The binder covers a largely helical surface of a CopG family transcriptional regulator from the Terrabacteria group. Aliphatic and aromatic side chains line the middle of this surface, with charged residues and loops around them. The binder, a 78-residue miniprotein, meets it mainly through its first two helices.

Target sequence: MTLSTISVPVPEPLYRRLERVATLTRRSIADTLASAITVVLPSASDLPEPLANELAGMTWLSDAKLRAATRPTFAPQQQKRLSELNDAADERPLTESEQSERARLLAEYERSVLRRAQAFAVLTQRGHRTPKYVELAPVR

Starting binder: MSEAEKIEKRIQFFSRIYKYYISFVPGSSSSEDLKTVILYIFYQAFLNSYSKKSFIKVLDKDNSSFAKEFKKFLKEQK

This is the structural model for those sequences.
């Protein structure tokens, strides 16, 4: 097995949480960090590096920051534009400009989706109540 | 790459992410609620990214456990 080493600054509260988990589970800080990353991001090579780092770091955020991250952040105007581009693509070839715009909007939307999913997962792992999905959906 | 192939790759990607999230929180009522919240969020993501017809067509062909759970979730949406 090949090991790589990186050095990154981490906020003190995050470091202290790593220490506590490592102590409680009788593992090294390095093993604890690797396990947290692996569990959250099983295929990190499939993600753009900034997004993968964001999601991994969310496992150490405060409860308040995680609750804020459960909210949708993709603007209705962006959603409308993406829908227009999707509809156009069904009827005609998109221009190069339209293809680039659609790709950017899709990537941004998927990023927002993964942040929401990650926030719910971490809050649930910490023992917080997970809402029923109907609490998130429009009235049916 | 065709729209169906794009959807296939995204389903495979979200399936891997889903499997890791559910392995995090085994066997509780909060675990079941987490599964449905994630499936709902992913469902909304697919509908806002691809046509419903295209997504359902690809999903119906997928025999993975993720696809089966997703189809079960969709049936319960009625």
């Amino acid at each position: 097995m090949t090991l790589s080493t990186i050095s990154v600054p981490v906020p003190e509260p995050l470091y202290r949480r790593l220490e506590r988990v490592a102590t409680l589970t009788r593992r090294s800080i390095a093993d604890t960090l690797a396990s947290a990353i692996t569990v959250v991001l099983p295929s990190a090579s499939d993600l753009p590096e900034p997004l993968a780092n964001e999601l991994a770091g969310m496992t150490w955020l405060s409860d308040a920051k995680l609750r804020a991250a459960t909210r949708p952040t993709f603007a209705p105007q962006q959603q409308k534009r993406l829908s227009e581009l999707n509809d156009a693509a069904d009827e005609r070839p998109l221009t190069e400009s339209e293809q680039s715009e659609r790709a950017r909007l899709l990537a941004e939307y998927e990023r927002s989706v993964l942040r929401r999913a990650q926030a719910f997962a971490v809050l649930t792992q910490r023992g917080h109540r997970t809402p029923k999905y109907v609490e998130l959906a429009p009235v049916r | 790459m065709s729209e169906a192939e794009k959807i296939e790759k995204r389903i495979q990607f979200f399936s891997r992410i889903y499997k890791y999230y559910i392995s995090f929180v085994p066997g509780s009522s909060s675990s079941e609620d987490l599964k449905t919240v994630i499936l709902y969020i992913f469902y909304q993501a697919f509908l806002n990214s691809y046509s419903k017809k295209s997504f359902i067509k690809v999903l119906d062909k997928d025999n993975s456990s993720f696809a089966k759970e997703f189809k079960k979730f969709l049936k319960e949406q009625k």

All structures, and all judgements of how a change affects binding, come from computation rather than measurement. Each mutant is built on and compared with the incumbent, the best design so far.

## Mutant 1

R16Q, A45K and S49R alter the binder's salt bridge to target Asp46, its packing against Tyr109 and Val113, and its backbone hydrogen bond to Asn86, respectively. Probably, they leave the binder holding the target far less tightly, and the starting design stands. No reliable complex emerges, so contacts cannot explain the loss.

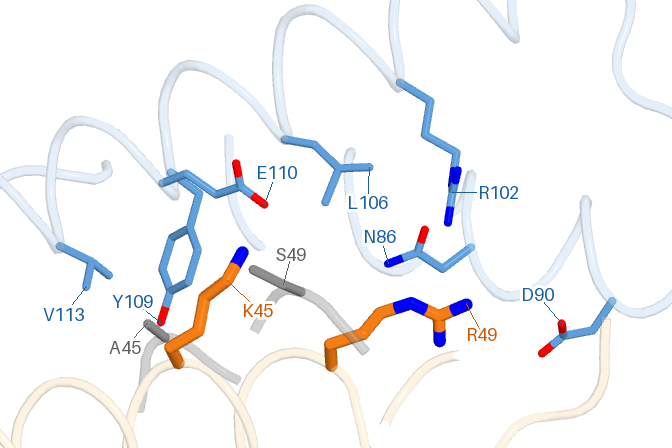
A45K and S49R near target Asn86, Tyr109 and Val113, with old side chains gray, new ones orange and target residues blue. Dashes in these pictures mark polar contacts in a single prediction; the text goes by what most predictions agree on, which may be fewer bonds.

## Mutant 2

Y21E replaces a tyrosine resting on target Ala117, Gln118 and Ala121, and L34F a leucine against Phe120, Ala121 and Thr124. When they are introduced, the predicted complex is much weaker, and neither is kept. The binder cannot be placed with confidence; charge or added bulk may disturb this mostly nonpolar patch.

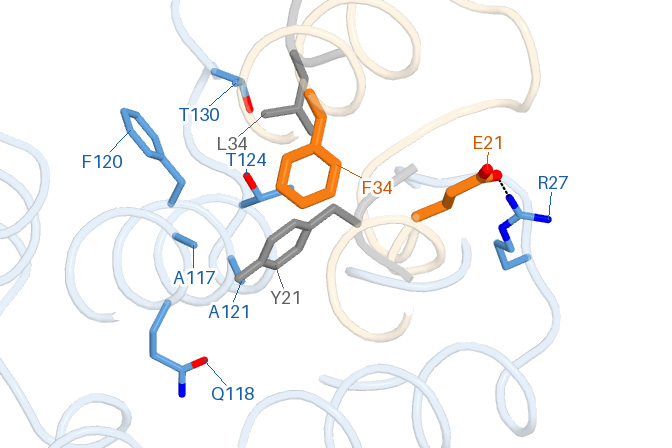
Y21E and L34F near target Ala117, Gln118, Phe120 and Ala121.

## Mutant 3

F14Y changes a ring that grazes target Glu110, Val113 and Leu114, while F73E removes one lying against Tyr133. The sequence containing both is predicted to bind more tightly and becomes the incumbent. Neither new side chain makes much contact, but binder Phe42 now also reaches target Leu114 and Ala117, so the benefit may be indirect.

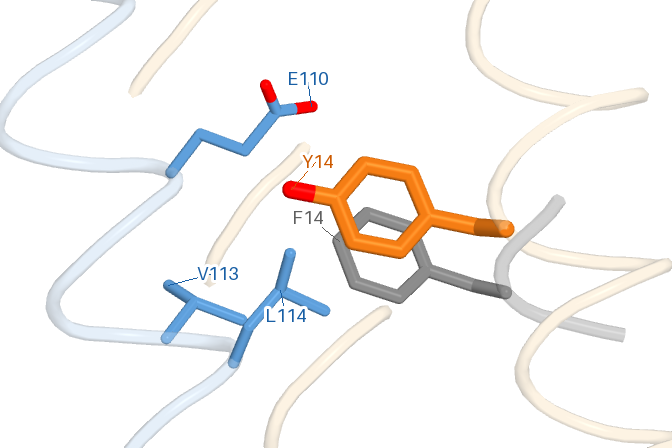
F14Y beside target Glu110, Val113 and Leu114.

## Mutant 4

F42M replaces the ring covering target Val113, Leu114 and Ala117; S49A and S51T replace serines hydrogen-bonded to Asn86 and Asp90. Within the binder, these changes sharply decrease predicted affinity and are discarded. Binder Ala49 and Thr51 trade hydrogen bonds for packing, and Met42 makes no lasting contact. Losing the ring is plausibly part of the cost.

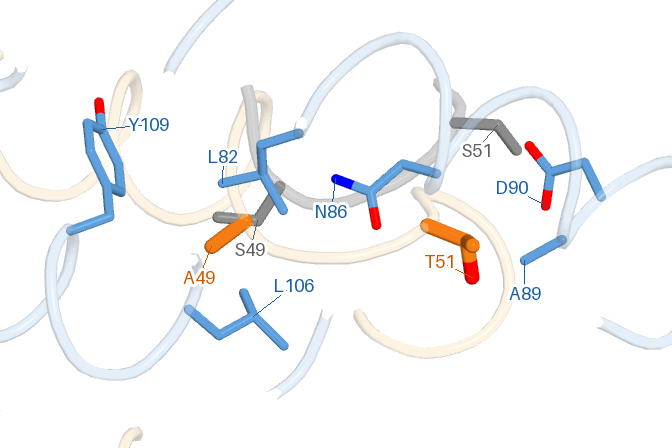
S49A and S51T near target Asn86, Asp90 and Tyr109.

## Mutant 5

I41F enlarges a side chain seated on target Arg116 and Phe120, and S51A removes the hydroxyl bonded to Asp90. The pair probably leaves binding much looser, so the incumbent remains. Binder Phe41 additionally reaches target Ala117 and Leu136, while its neighbour Phe42 loses Leu114 and Ala117, suggesting that the rings compete for space.

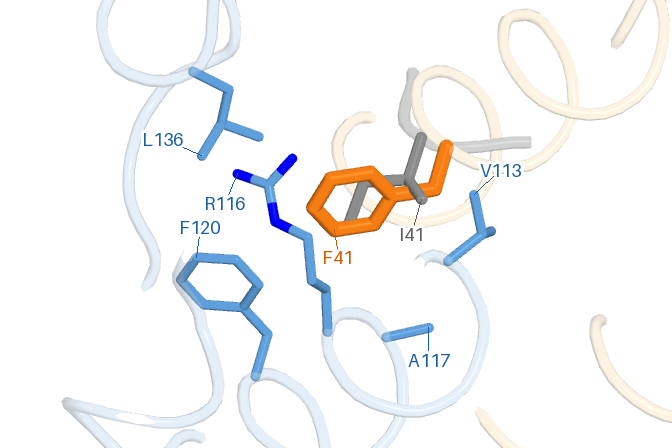
I41F among target Arg116, Ala117, Phe120 and Leu136.

## Mutant 6

I38L reshapes a contact with target Ala117, and F42Y adds a hydroxyl to the ring on Val113, Leu114 and Ala117. With both introduced, the modelled complex is far weaker, and they are dropped. Binder Leu38 keeps its contact, but Tyr42 disengages. Like methionine, tyrosine seems to fit this nonpolar site poorly.

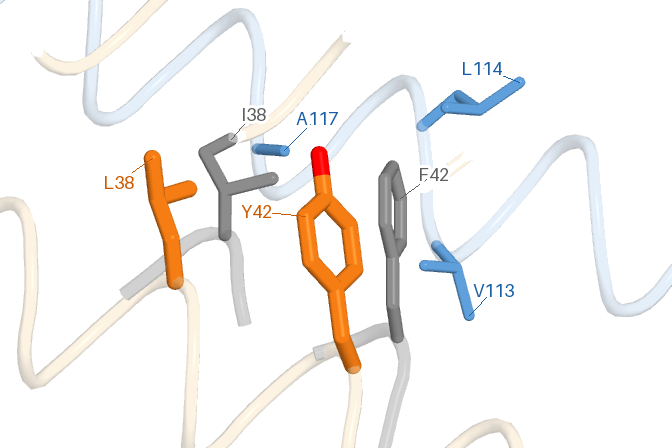
I38L and F42Y near target Val113, Leu114 and Ala117.

## Mutant 7

R10H, A45G and E76D affect, in turn, a salt bridge to target Glu110, packing against Tyr109 and Val113, and a glancing contact with Tyr133. This sequence is expected to bind more loosely and is set aside. Binder His10 and Gly45 scarcely reach their partners, and Asp76 has none. The lost charge pair and methyl group could both contribute.

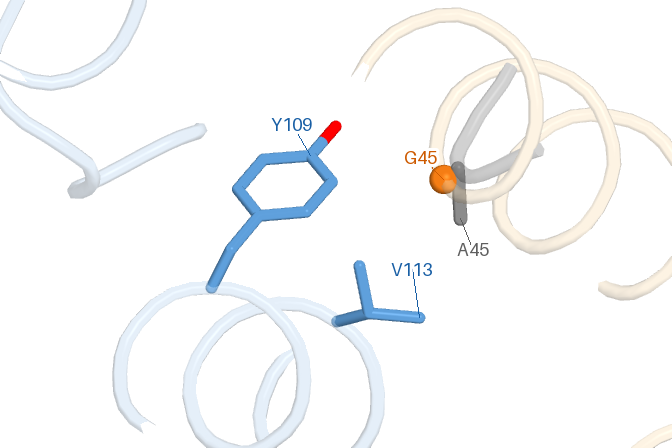
A45G opposite target Tyr109 and Val113.

## Mutant 8

Y20H replaces a tyrosine on target Thr38, Leu41 and Pro42, and Y21L the one on Ala117, Gln118 and Ala121. These changes increase the binder's computed affinity and are carried forward. Binder His20 hydrogen-bonds to the backbone of target Val40, and binder Tyr14 to target Glu110. The leucine preserves the old packing without the hydrogen bond to Gln118, which therefore appears dispensable.

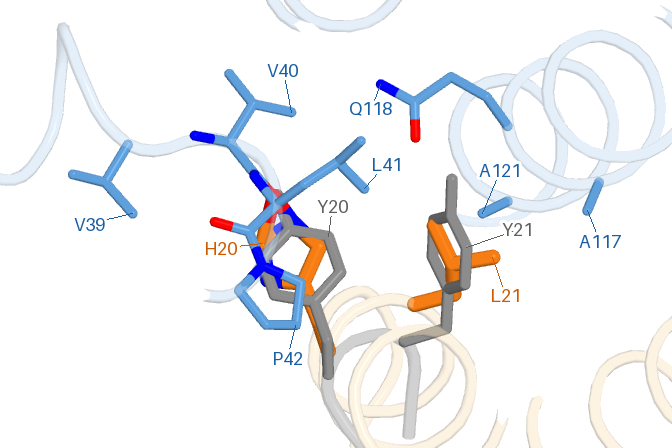
Y20H and Y21L near target Val40, Pro42, Gln118 and Ala121.

## Mutant 9

I17M alters a contact with target Leu114, A45L enlarges the alanine on Tyr109 and Val113, and Y50N replaces a tyrosine skimming Asn86 and Arg102. Probably, the binder now holds on far less tightly, and none is retained. Binder Met17 and Asn50 keep similar contacts, Leu45 adds target Glu110, and binder Phe42 loses target Ala117. The leucine may wedge the helices apart.

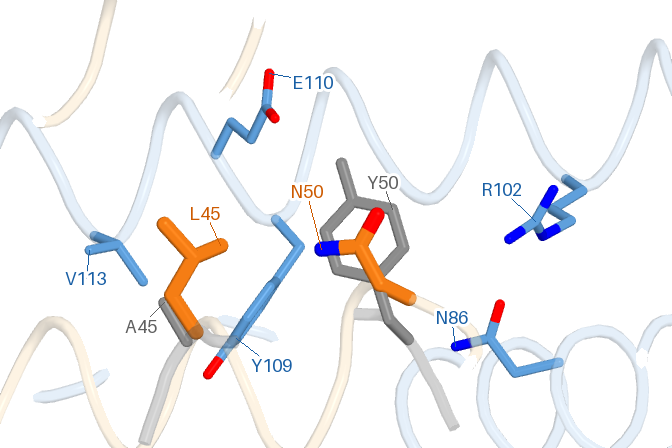
A45L and Y50N near target Asn86, Arg102, Tyr109 and Val113.

## Mutant 10

F24M replaces a ring against target Ala121, Val122 and Gln125, and S51P the serine bonded to Asp90. When they are introduced, predicted binding is little different, and the incumbent stays. Methionine covers the same residues, while proline simply rests against Asp90. Neither the ring nor the hydrogen bond seems essential.

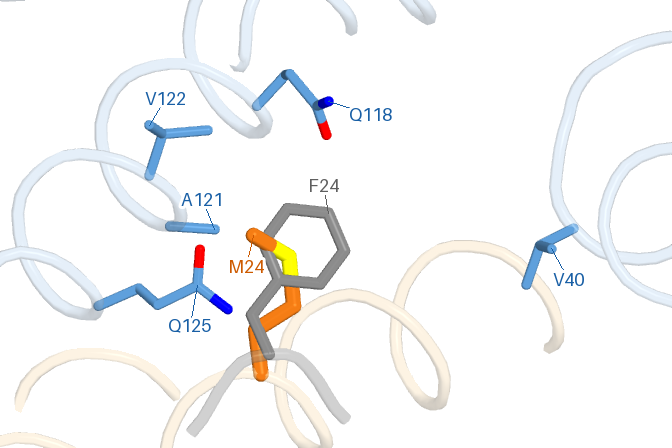
F24M beside target Ala121, Val122 and Gln125.

## Mutant 11

F13L trims a side chain touching target Asp46, Leu47 and Leu114; S30D replaces a serine just within reach of Thr124 and Thr130. The resulting sequence is predicted to bind about as tightly and is not adopted. Binder Leu13 loses target Leu114, but binder Tyr14 picks it up, and the aspartate bonds to the backbone of target Thr130. Gains and losses may cancel.

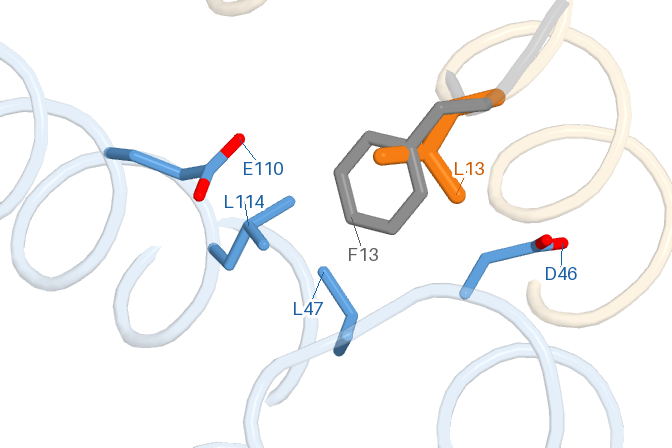
F13L near target Asp46, Leu47 and Leu114.

## Mutant 12

I17L changes the isoleucine on target Leu114, and S30D again replaces the serine near Thr130. Together they decrease predicted affinity and are rejected. The aspartate repeats its hydrogen bond, whereas the leucine only brushes Leu114. Since S30D is tolerated in the preceding mutant, poorer packing at binder position 17 is the likelier cause.

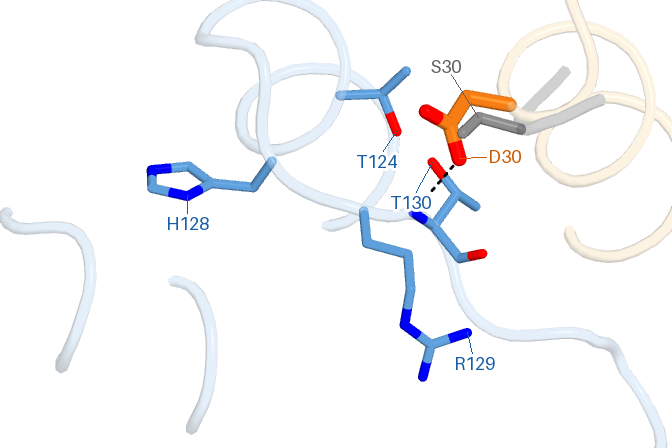
S30D near target Thr124 and Thr130.

## Mutant 13

R16L removes the salt bridge to target Asp46, and L21K replaces the leucine on Ala117, Gln118 and Ala121. These substitutions probably leave binding far weaker, and the incumbent holds. Binder Leu16 finds no stable partner, and Lys21 hydrogen-bonds to target Gln118 but leaves Ala117. Either the missing bridge or a charge on nonpolar surface could be responsible.

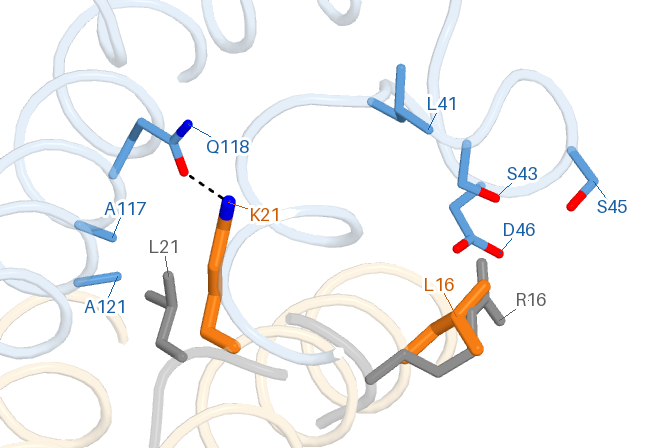
R16L and L21K near target Asp46, Ala117 and Gln118.

## Mutant 14

E3K reverses a charge paired with target Arg102, and V37S replaces a valine against Phe120, Thr130 and Leu136. Once they are introduced, the computed complex is weaker, and both are dropped. Binder Lys3 makes no persistent contact, while Ser37 bonds to the backbone of target Pro131, perhaps a poor exchange for hydrophobic packing.

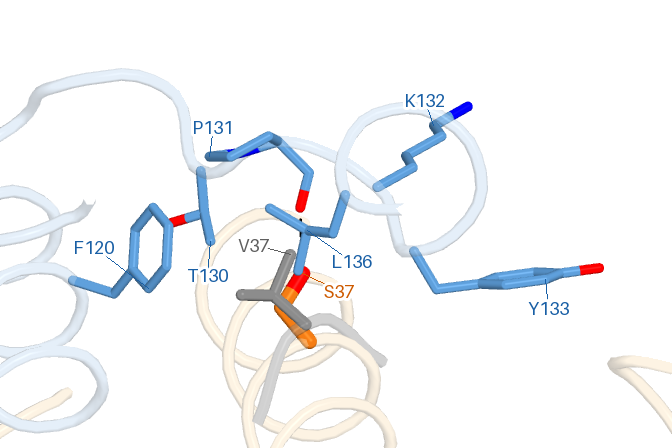
V37S among target Phe120, Pro131 and Leu136.

## Mutant 15

R10L removes the salt bridge to target Glu110, while L21R and F24L replace side chains meeting around Ala121. The sequence containing them is expected to bind much more loosely and is discarded. The binder shifts, bringing the arginine to target Val39 and binder Leu24 to target Ser35 and Ala36. Charge at position 21 again accompanies a large loss, although it is not tested alone.

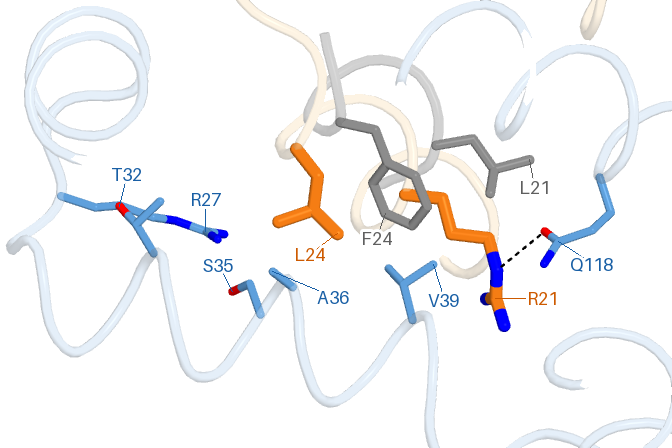
L21R and F24L near target Ser35, Val39 and Gln118, with the old binder laid onto the new pose.

## Mutant 16

F13N replaces the ring on target Asp46, Leu47 and Leu114; Y40W, the tyrosine on Tyr133, Leu136 and Ala137; and N48V, the asparagine bonded to Gln79 and Tyr109. The changes lower the binder's modelled affinity and are not kept. Binder Trp40 and Val48 still pack, but Asn13 hardly touches the target. Lost nonpolar contact there is one plausible cause.

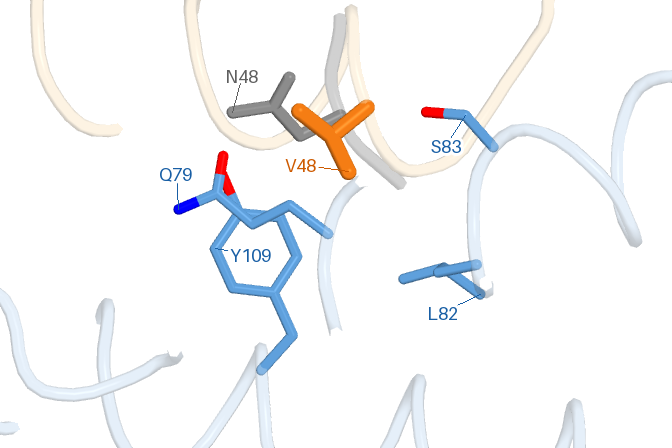
N48V beside target Gln79, Leu82 and Tyr109.

## Mutant 17

F13L again shortens the side chain on target Asp46, Leu47 and Leu114, now with E76D at a position lacking steady contact. Probably, the binder holds about as tightly, and the incumbent is unchanged. The aspartate grazes target Tyr133, and binder Tyr14 again takes over target Leu114, which may explain why leucine suffices.

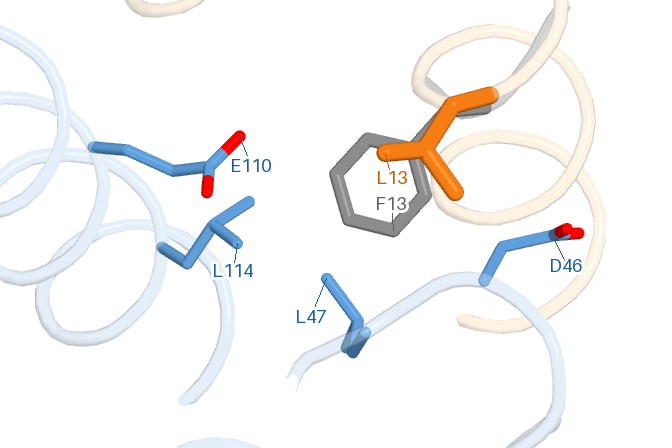
F13L with target Asp46, Leu47, Glu110 and Leu114.

## Mutant 18

E3R reverses the charge facing target Arg102, and F24Y adds a hydroxyl to the ring on Ala121, Val122 and Gln125. With both present, the predicted complex is about as tight, and neither is adopted. The arginine pairs with target Asp90, and the tyrosine hydrogen-bonds to Gln118. Losses elsewhere, including binder Tyr14's bond to target Glu110, may offset these contacts.

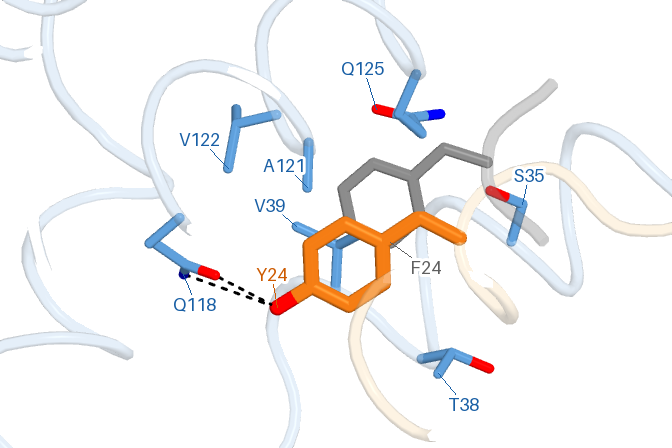
F24Y among target Ser35, Gln118, Ala121 and Gln125.

## Mutant 19

T36K and Q77I replace residues lying against target Tyr133, and S49V the serine whose backbone bonds to Asn86. This sequence is predicted to bind more tightly and becomes the incumbent. Binder Lys36 and Val49 make only light contact, while Ile77 packs against target Tyr133 and the backbone of binder Glu76 gains a hydrogen bond to it. A better fit around that ring may help, though no substitution is isolated.

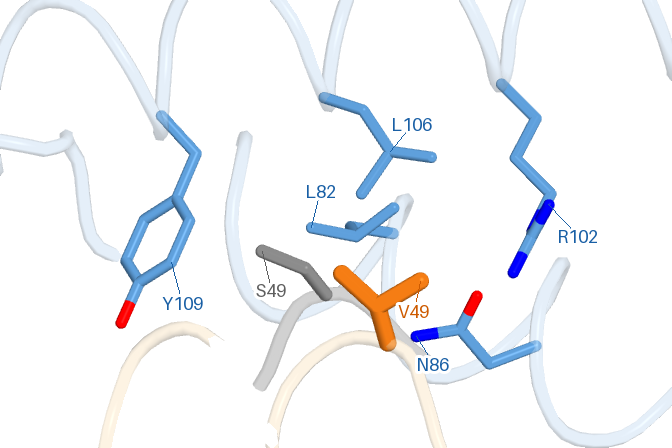
S49V near target Asn86, Arg102 and Leu106.

## What the target asks of a binder

Mutant 19 is the best design overall. It carries F14Y, Y20H, Y21L, T36K, S49V, F73E and Q77I, and is predicted to bind far better than the starting design, through a confidently modelled interface.

Final binder: MSEAEKIEKRIQFYSRIYKHLISFVPGSSSSEDLKKVILYIFYQAFLNVYSKKSFIKVLDKDNSSFAKEFKKELKEIK

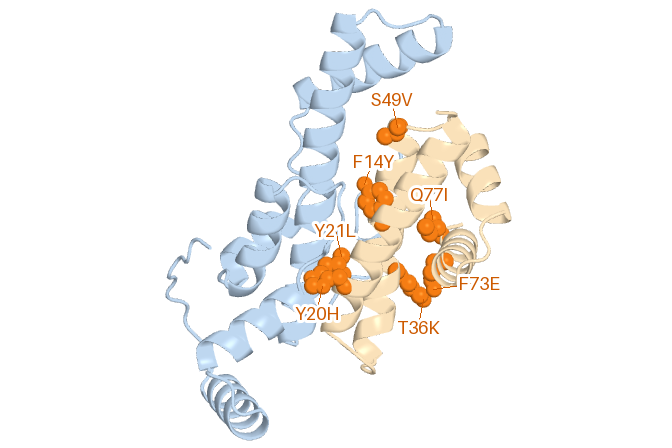
The final complex, with the target pale blue, the binder pale orange and side chains that differ from the start as orange spheres.

The predictions favor a closely fitted nonpolar core along the target helix from Tyr109 to Gln125, although each positional preference is inferred from combined substitutions. On the binder's second helix, this means alanine at 45, phenylalanine at 42 and aliphatic side chains at 34, 37 and 41. On the first, it means isoleucine at 17, leucine at 21 and phenylalanine or leucine at 13.

Around the core, the favored design pairs binder Arg10 and Tyr14 with target Glu110, binder Asp33 with target Lys132, and binder Asn48 with target Gln79, and sets binder Tyr40 and Ile77 against target Tyr133. Binder positions 3, 24 and 51 allow some variation. The predictions argue against charge at 21, resizing 45, extra bulk at 41, methionine or tyrosine at 42, small polar residues at 13 or 37 and, less clearly, removing the arginines at 10 and 16. On this surface, a new hydrogen bond seldom appears to repay lost core packing.